Q: What surface does this antibody Fv cover on its target, the octopus protein Domain-binding glutamic acid-rich 3?

Target: MPVILYSTSVSGCRATKKKIESIKTVLNSKNIEFTEIDISKDVEDKNKMRSLCGNEAALPPQLFNEEEYLGDYDLFYEAVEAQDVKKFLKLE

Starting design: VH: EVQLVESGGGLVQPGGSLRLSCAASGFNFDDYDIHWVRQAPGKGLEWVAYIDPDDGYTSYADSVKGRFTISADTSKNTAYLQMNSLRAEDTAVYYCARDSRKYEAVLAYWGQGTLVTVSS VL: DIQMTQSPSSLSASVGDRVTITCRASQSISYYLAWYQQKPGKAPKLLIYSTSSLLSGVPSRFSGSRSGTDFTLTISSLQPEDFATYYCQQLSEDGERFTFGQGTKVEIK

Predicted complex (target, then binder):
């Protein structure tokens, strides 16, 4: 699956949890397959996410097509509002 | 500046009730989780509950489930802890605290605490 | 639920001493472990998050590390302002509940 979602199962922050669930709900409803990487299980996955984003302070959720950075929740939500999700994900 | 100010502590008899308030300022109140953490005299910290003011989602420690209710009034930037069926072991300083968007899985901001004493 | 056991419960030390405090998890947990400092009559103050990351403004004499389920706070050269009680903290597996260790009191010898 070229679509990759960096997430966390341990955040202590409801806002982060809600953003992650919102993204997953949209992807599932559109039958878009994706790989989920839970950064709470390995700090090297957090480091890779931040490196690929180009932002040492980046927090999940973050979306990629393979190693191409697509954006965060805010950009994904804009694509949802514009009905452009597959284009945003580089699947079209 | 982020500020959290607790109030409403006092002396109450076992079986009684008390409502604590946590007045918040310096941030967008419904964007952050608000927690209560308590500390019995001479003892350690015990997490009690949190609320997400945005959607009203709550979670409680097992020791207080069914007796304590956390709530929030976003128009007043205030969280509340309603404590019912109080017991002597609920005697503590009660702190409110806020999560962080910068540091993961921590309580970065704390109030000064308010003392609740449950005694005959 | 994960339990966090701190040791020692208390210690006596002199200014300049190296102090080590251990927090042991009852099972393997993620790297999301925090350390707090609390002085009498004051709220806890966050020092370290994610095992070893210092908050801005925290002196470099504080450090955090991990070996397996053992997490360690070290103060390399104890200062007068460091006499306090220290707590570790982590989240439950479902991310819904915070858990604190029972605390370690650092006193003047």
């Amino acid at each position: 699956m070229p679509v990759i979602l960096y997430s966390t199962s341990v955040s202590g922050c409801r806002a982060t949890k809600k953003k992650i669930e919102s993204i997953k709900t949209v992807l599932n409803s559109k039958n878009i397959e994706f790989t989920e990487i839970d950064i709470s299980k390995d700090v090297e996955d957090k480091n890779k996410m931040r490196s690929l984003c180009g932002n040492e302070a980046a927090l999940p959720p973050q979306l990629f097509n393979e190693e191409e950075y697509l954006g965060d929740y805010d950009l994904f939500y804009e694509a949802v509002e514009a009905q452009d999700v597959k284009k945003f994900l580089k699947l079209e | 500046e982020v500020q959290l100010v607790e109030s409403g502590g006092g002396l109450v008899q076992p079986g009684g009730s008390l409502r604590l308030s946590c007045a918040a300022s310096g941030f967008n109140f419904d964007d952050y989780d608000i927690h209560w953490v308590r500390q019995a005299p001479g003892k350690g910290l015990e997490w009690v509950a949190y609320i997400d003011p945005d959607d009203g989602y709550t979670s409680y420690a097992d020791s207080v489930k069914g007796r304590f209710t956390i709530s929030a009034d976003t128009s007043k930037n205030t969280a509340y802890l309603q404590m019912n069926s109080l017991r002597a072991e609920d005697t503590a300083v009660y702190y409110c605290a806020r999560d962080s968007r910068k540091y993961e899985a921590v309580l970065a901001y704390w109030g000064q605490g308010t003392l609740v004493t449950v005694s005959s | 639920d994960i339990q966090m056991t701190q040791s020692p419960s208390s210690l006596s030390a002199s200014v300049g001493d190296r102090v080590t405090i251990t927090c042991r998890a009852s099972q393997s947990i993620s790297y999301y472990l925090a350390w707090y400092q609390q002085k009498p009559g004051k709220a806890p103050k966050l020092l370290i998050y994610s095992t070893s990351s210092l908050l801005s403004g925290v002196p470099s004499r504080f450090s955090g590390s991990r070996s397996g389920t053992d997490f360690t706070l070290t103060i390399s050269s104890l200062q007068p302002e460091d006499f306090a009680t220290y707590y570790c903290q982590q989240l439950s597996e479902d991310g819904e509940r915070f858990t604190f260790g029972q605390g370690t009191k650092v006193e003047i010898k």

A: It covers the loop from Thr8 to Cys13, a basic helical stretch carrying Arg14, Lys17, Lys18 and Lys19, a patch between Ile39 and Lys46, and Leu59. Numbering is sequential along each chain, and residues without a VH or VL label are the target's. Every structure and outcome here is a computed prediction rather than a measurement.

Q: VH Y50Q with VH A105K: keep or toss?

A: Toss; predicted binding worsens sharply. VH Tyr50 packs on Arg14, and VH Ala105 makes a backbone hydrogen bond with Ser11. The variant cannot be placed reliably, and neither substitution can be blamed alone.

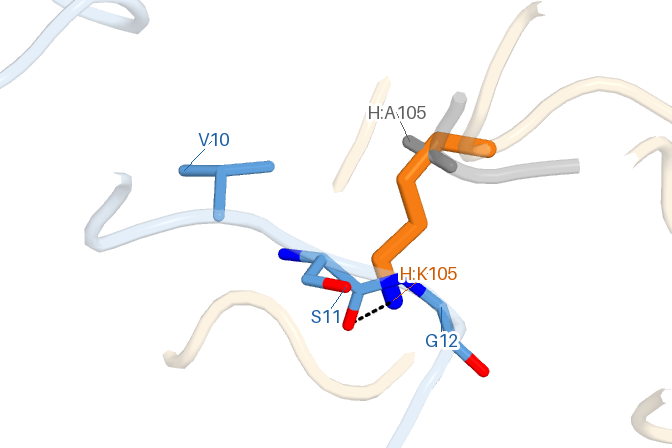
VH A105K near Val10, Ser11 and Gly12, with the old side chain gray, the new orange and target residues blue. In every panel, a dashed line is a polar contact in that particular model; the text follows the consensus of the predictions, so the two can differ.

Q: Does VL L91F reduce the hold on the target?

A: Yes, the predicted hold is greatly reduced. VL Leu91, in CDR-L3, lies against Val10 and Gly12. A rigid ring may be too bulky there, though no dependable structure emerges to show it.

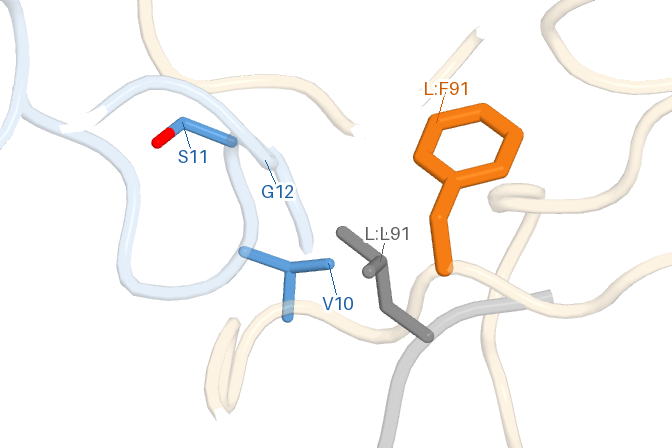
VL L91F laid onto the earlier pose, near Val10, Ser11 and Gly12.

Q: Does VH D33L weaken or strengthen the association?

A: It weakens it greatly, as modelled. VH Asp33, in CDR-H1, touches Arg14 and hydrogen-bonds to its backbone. Leucine keeps the touch but cannot make the bond. VL Tyr31 gains contact with Asp42, while the Ser11 bond and VL Leu91's contact with Gly12 disappear.

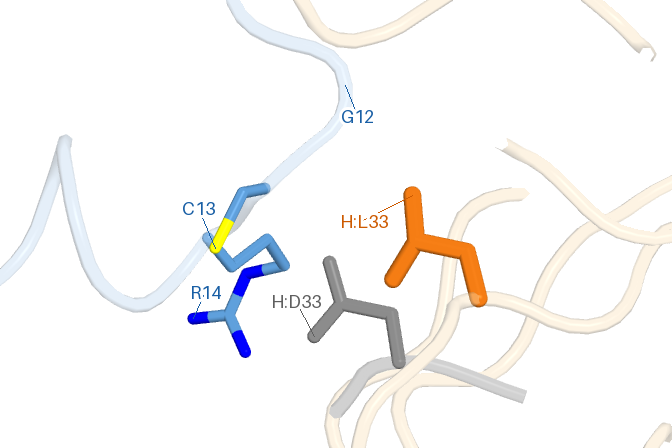
VH D33L beside Gly12, Cys13 and Arg14.

Q: Is VL G95P bad news for binding?

A: Yes, predicted binding suffers badly. The backbone of VL Gly95 hydrogen-bonds to Lys17. Proline restricts backbone shape and might distort CDR-L3, but the variant's position is too uncertain to tell.

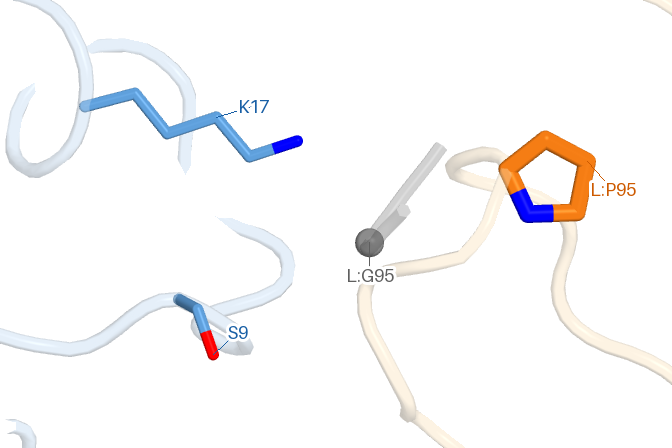
VL G95P laid onto the earlier pose, near Ser9 and Lys17.

Q: Keep or toss VL F98W?

A: Keep; predicted binding improves, making this the running best. Both rings rest on Gly12, and the broader tryptophan may cover that exposed backbone better. The Ser11 bond and VL Leu91's contact with Gly12 are lost, so the contacts alone don't explain the gain.

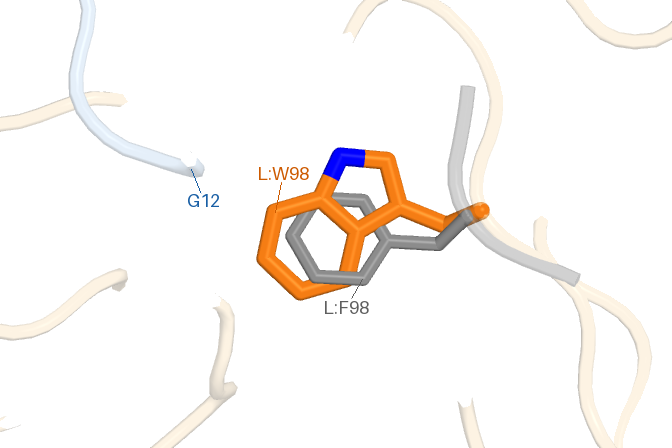
VL F98W beside Gly12.

Q: Do VH D33T and VL W98R together loosen the hold?

A: Yes, the computed hold is far looser. Threonine touches Arg14 without the backbone bond, and the new arginine only grazes Gly12. Hydrogen bonds from VL Ser30 to Ser40 and VL Asp94 to Lys17, present in the running best, also vanish. Either substitution could be responsible.

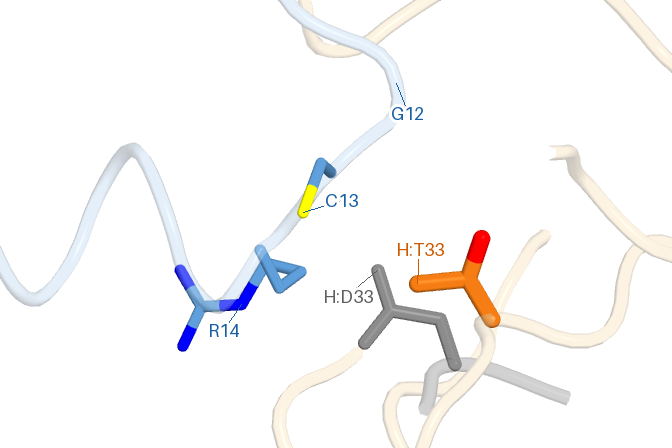
VH D33T beside Gly12, Cys13 and Arg14.

Q: Does VH D33V strengthen or weaken the association?

A: It is predicted to weaken it severely, and no trustworthy arrangement is found. Like leucine, valine has no side-chain oxygen to accept a hydrogen bond from the Arg14 backbone, a plausible cause.

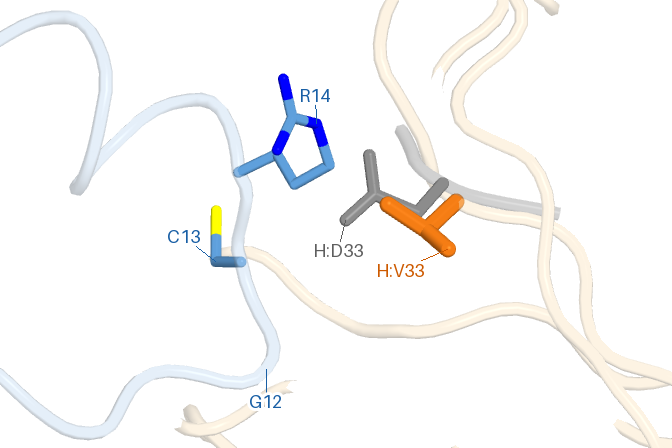
VH D33V beside Gly12, Cys13 and Arg14.

Q: Is VH E104A bad news?

A: Yes, expected binding falls steeply. In the running best, VH Glu104 reaches from CDR-H3 to Leu59, whereas alanine makes no lasting contact. VL Ser30 also trades its Ser40 hydrogen bond for simple packing. Length probably matters, and perhaps charge, since this glutamate pairs with Lys46 and Arg50 in the starting design.

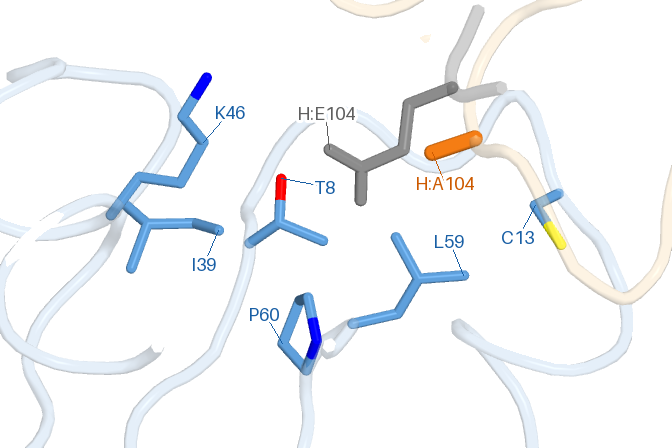
VH E104A with Ile39, Lys46 and Leu59 among the surrounding residues.

Q: VH Y57D: keep or toss?

A: Toss; predicted binding is much worse. VH Tyr57, in CDR-H2, lies against Arg14. Aspartate offers a complementary charge but no ring to support the arginine, and the complex cannot be modelled with confidence.

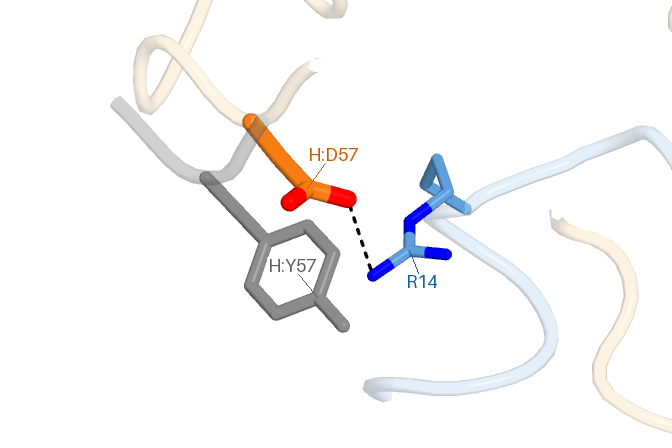
VH Y57D beside Arg14.

Q: Does VH Y50D reduce the hold?

A: Yes, the modelled hold drops sharply. The new aspartate forms a salt bridge with Arg14, but VH Asp52 and VH Asp55 lose theirs. Fresh contacts of VH Asp55 with Lys18 and VH Asp99 with Gly12 don't compensate. The extra acid seems to compete with existing partners while costing a ring.

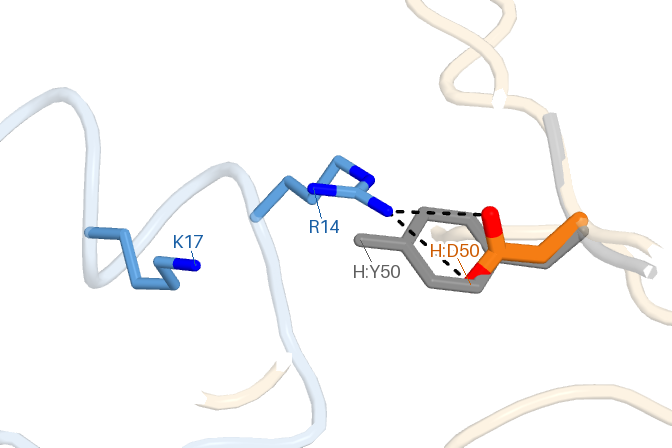
VH Y50D near Arg14 and Lys17.

Q: Does VH D33R weaken or strengthen the association?

A: It weakens it heavily in the prediction, leaving no credible placement. A long, positive side chain replaces the hydrogen-bond acceptor next to Arg14, so repulsion and crowding may compound the loss of that bond.

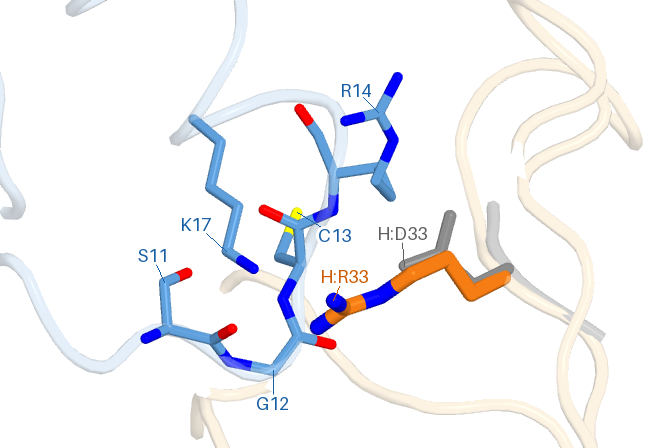
VH D33R laid onto the earlier pose, near Gly12, Cys13, Arg14 and Lys17.

Q: Is VL Y32L bad news for binding?

A: No, good news: predicted binding rises, and this joins VL F98W in the running best. Leucine in CDR-L1 meets Val10 and Ser40 just as tyrosine does. A smaller aliphatic side chain may fit more comfortably, though the unchanged partners leave the reason open.

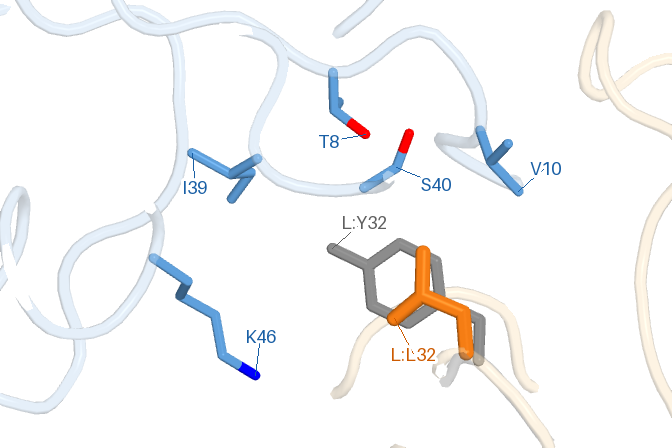
VL Y32L with Val10 and Ser40 among its neighbours.

Q: Keep or toss VH R101Y?

A: Toss; predicted binding worsens. VH Arg101 only brushes Cys13, Ala15 and Leu59, while tyrosine settles against Cys13 and Leu59. Despite closer packing, the design fares worse, which the contacts don't explain.

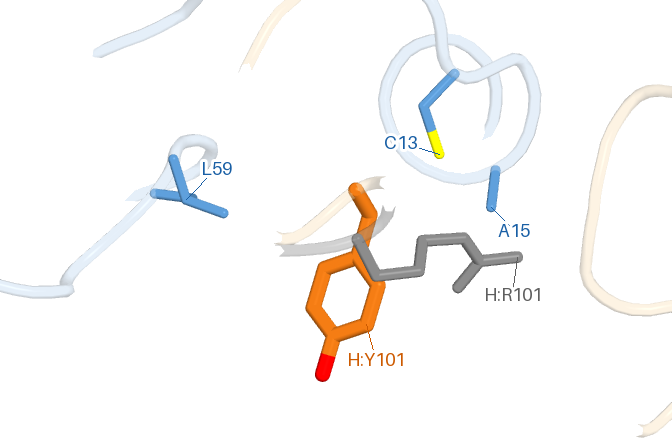
VH R101Y near Cys13, Ala15 and Leu59.

Q: Do VL S30I and VL L91F together reduce the hold?

A: Yes, the predicted hold is much reduced. Isoleucine loses the serine's hydrogen bond to the Ser40 backbone and hardly reaches that residue. Phenylalanine keeps Val10 and adds Gly12. The effects can't be separated here, though VL L91F also fares badly alone in an earlier design.

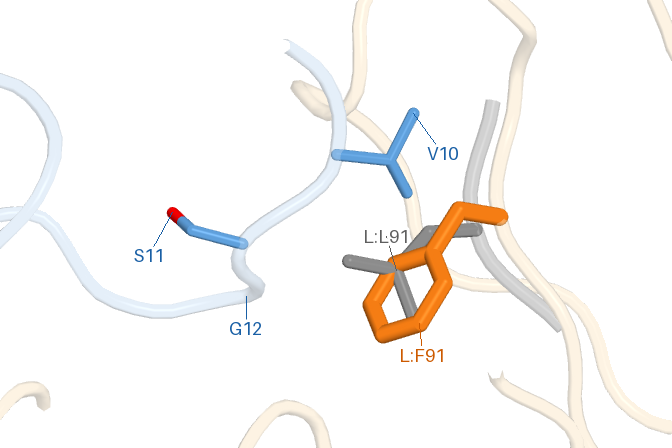
VL L91F beside Val10, Ser11 and Gly12.

Q: Does VL Y31M strengthen or weaken the association?

A: It weakens it greatly, by prediction. VL Tyr31 hydrogen-bonds to the Ile39 backbone and spreads across Ile39, Ser40, Asp42, Val43 and Lys46. Methionine finds no stable contact. The VH Glu104 salt bridge to Lys46 and the VL Ser30 bond also go, suggesting that the tyrosine steadies this whole patch.

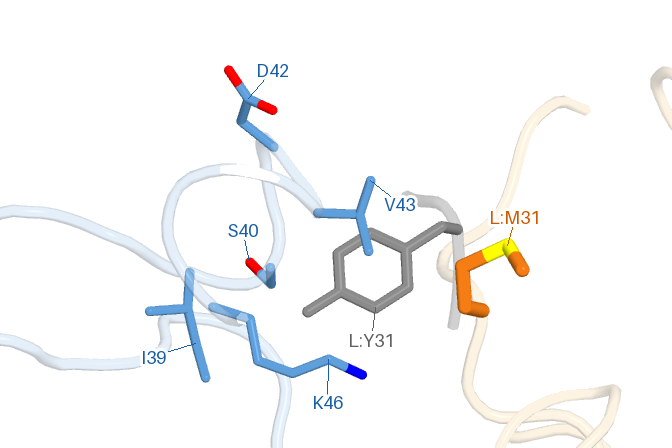
VL Y31M near Ile39, Ser40, Asp42, Val43 and Lys46.

Q: Is VH Y57D bad news now that VL Leu32 is in place?

A: Yes, computed binding again suffers badly. The aspartate and VL Glu96 both gain salt bridges to Arg14, but that arginine loses its VH Asp33 hydrogen bond, VH Tyr50 packing and VH Asp52 salt bridge. Added charge appears to rearrange the site at the expense of its fit.

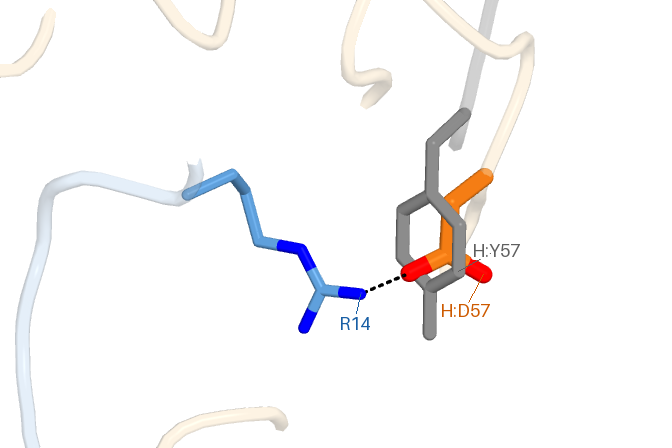
VH Y57D next to Arg14.

Q: VH D99N with VH K102E: keep or toss?

A: Keep; predicted binding improves, and both enter the running best. VH Asp99 only skims Gly12 and Cys13, whereas asparagine, whose amide can donate a hydrogen bond, bonds to the Gly12 backbone. VH Ala105 regains its Ser11 bond. VH Glu102, like the lysine, scarcely meets Leu59, though its charge may suit this basic surface. Neither substitution can be credited alone.

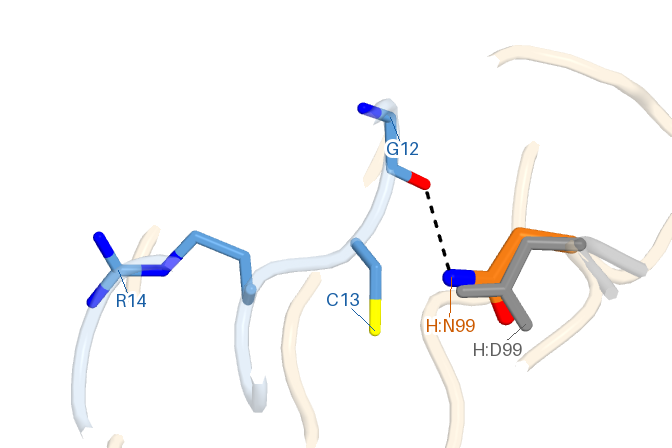
VH D99N beside Gly12, Cys13 and Arg14.

Q: Which design comes out best overall?

A: The one carrying VL F98W, VL Y32L, VH D99N and VH K102E. Its interface is confidently modelled, and its predicted binding is far better than the starting design's.

Final design: VH: EVQLVESGGGLVQPGGSLRLSCAASGFNFDDYDIHWVRQAPGKGLEWVAYIDPDDGYTSYADSVKGRFTISADTSKNTAYLQMNSLRAEDTAVYYCARNSREYEAVLAYWGQGTLVTVSS VL: DIQMTQSPSSLSASVGDRVTITCRASQSISYLLAWYQQKPGKAPKLLIYSTSSLLSGVPSRFSGSRSGTDFTLTISSLQPEDFATYYCQQLSEDGERWTFGQGTKVEIK

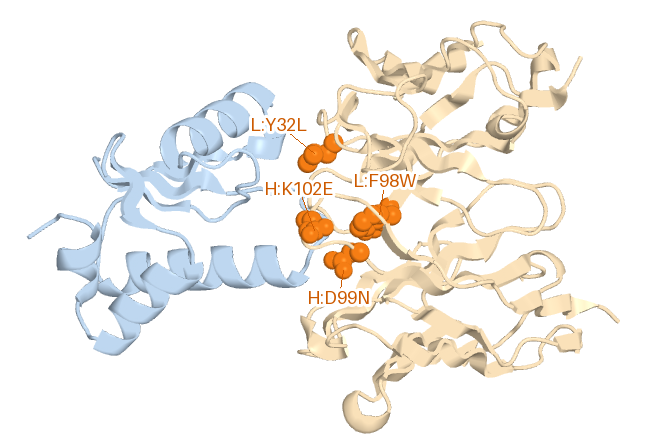
The whole final complex, target pale blue and binder pale orange, with side chains that differ from the start as orange spheres.

Q: What does this target want from a binder?

A: The predictions favor surrounding Arg14 with both rings and acids: VH Tyr50 and VH Tyr57 for packing, VH Asp33 for its backbone, and VH Asp52 and VH Asp55 for its charge. Those last two, with VH Asp54, also pair with Lys18, while VL Glu96 pairs with Lys17.

Along the target's loop, they favor leucines at VL 32 and VL 91 against Val10 and tryptophan at VL 98 over Gly12. VH Asn99 and VH Ala105 supply hydrogen bonds to the loop's backbone, with VH Asn99 supported only alongside VH Glu102. On the neighbouring patch, they favor VL Tyr31, probably VL Ser30, and a long acid at VH 104 reaching Lys46 and Leu59.

They argue against replacing VH Asp33, trading the tyrosines around Arg14 for more acids, phenylalanine at VL 91, proline at VL 95 and tyrosine at VH 101. On this surface, a new contact or salt bridge does not by itself mean better predicted binding.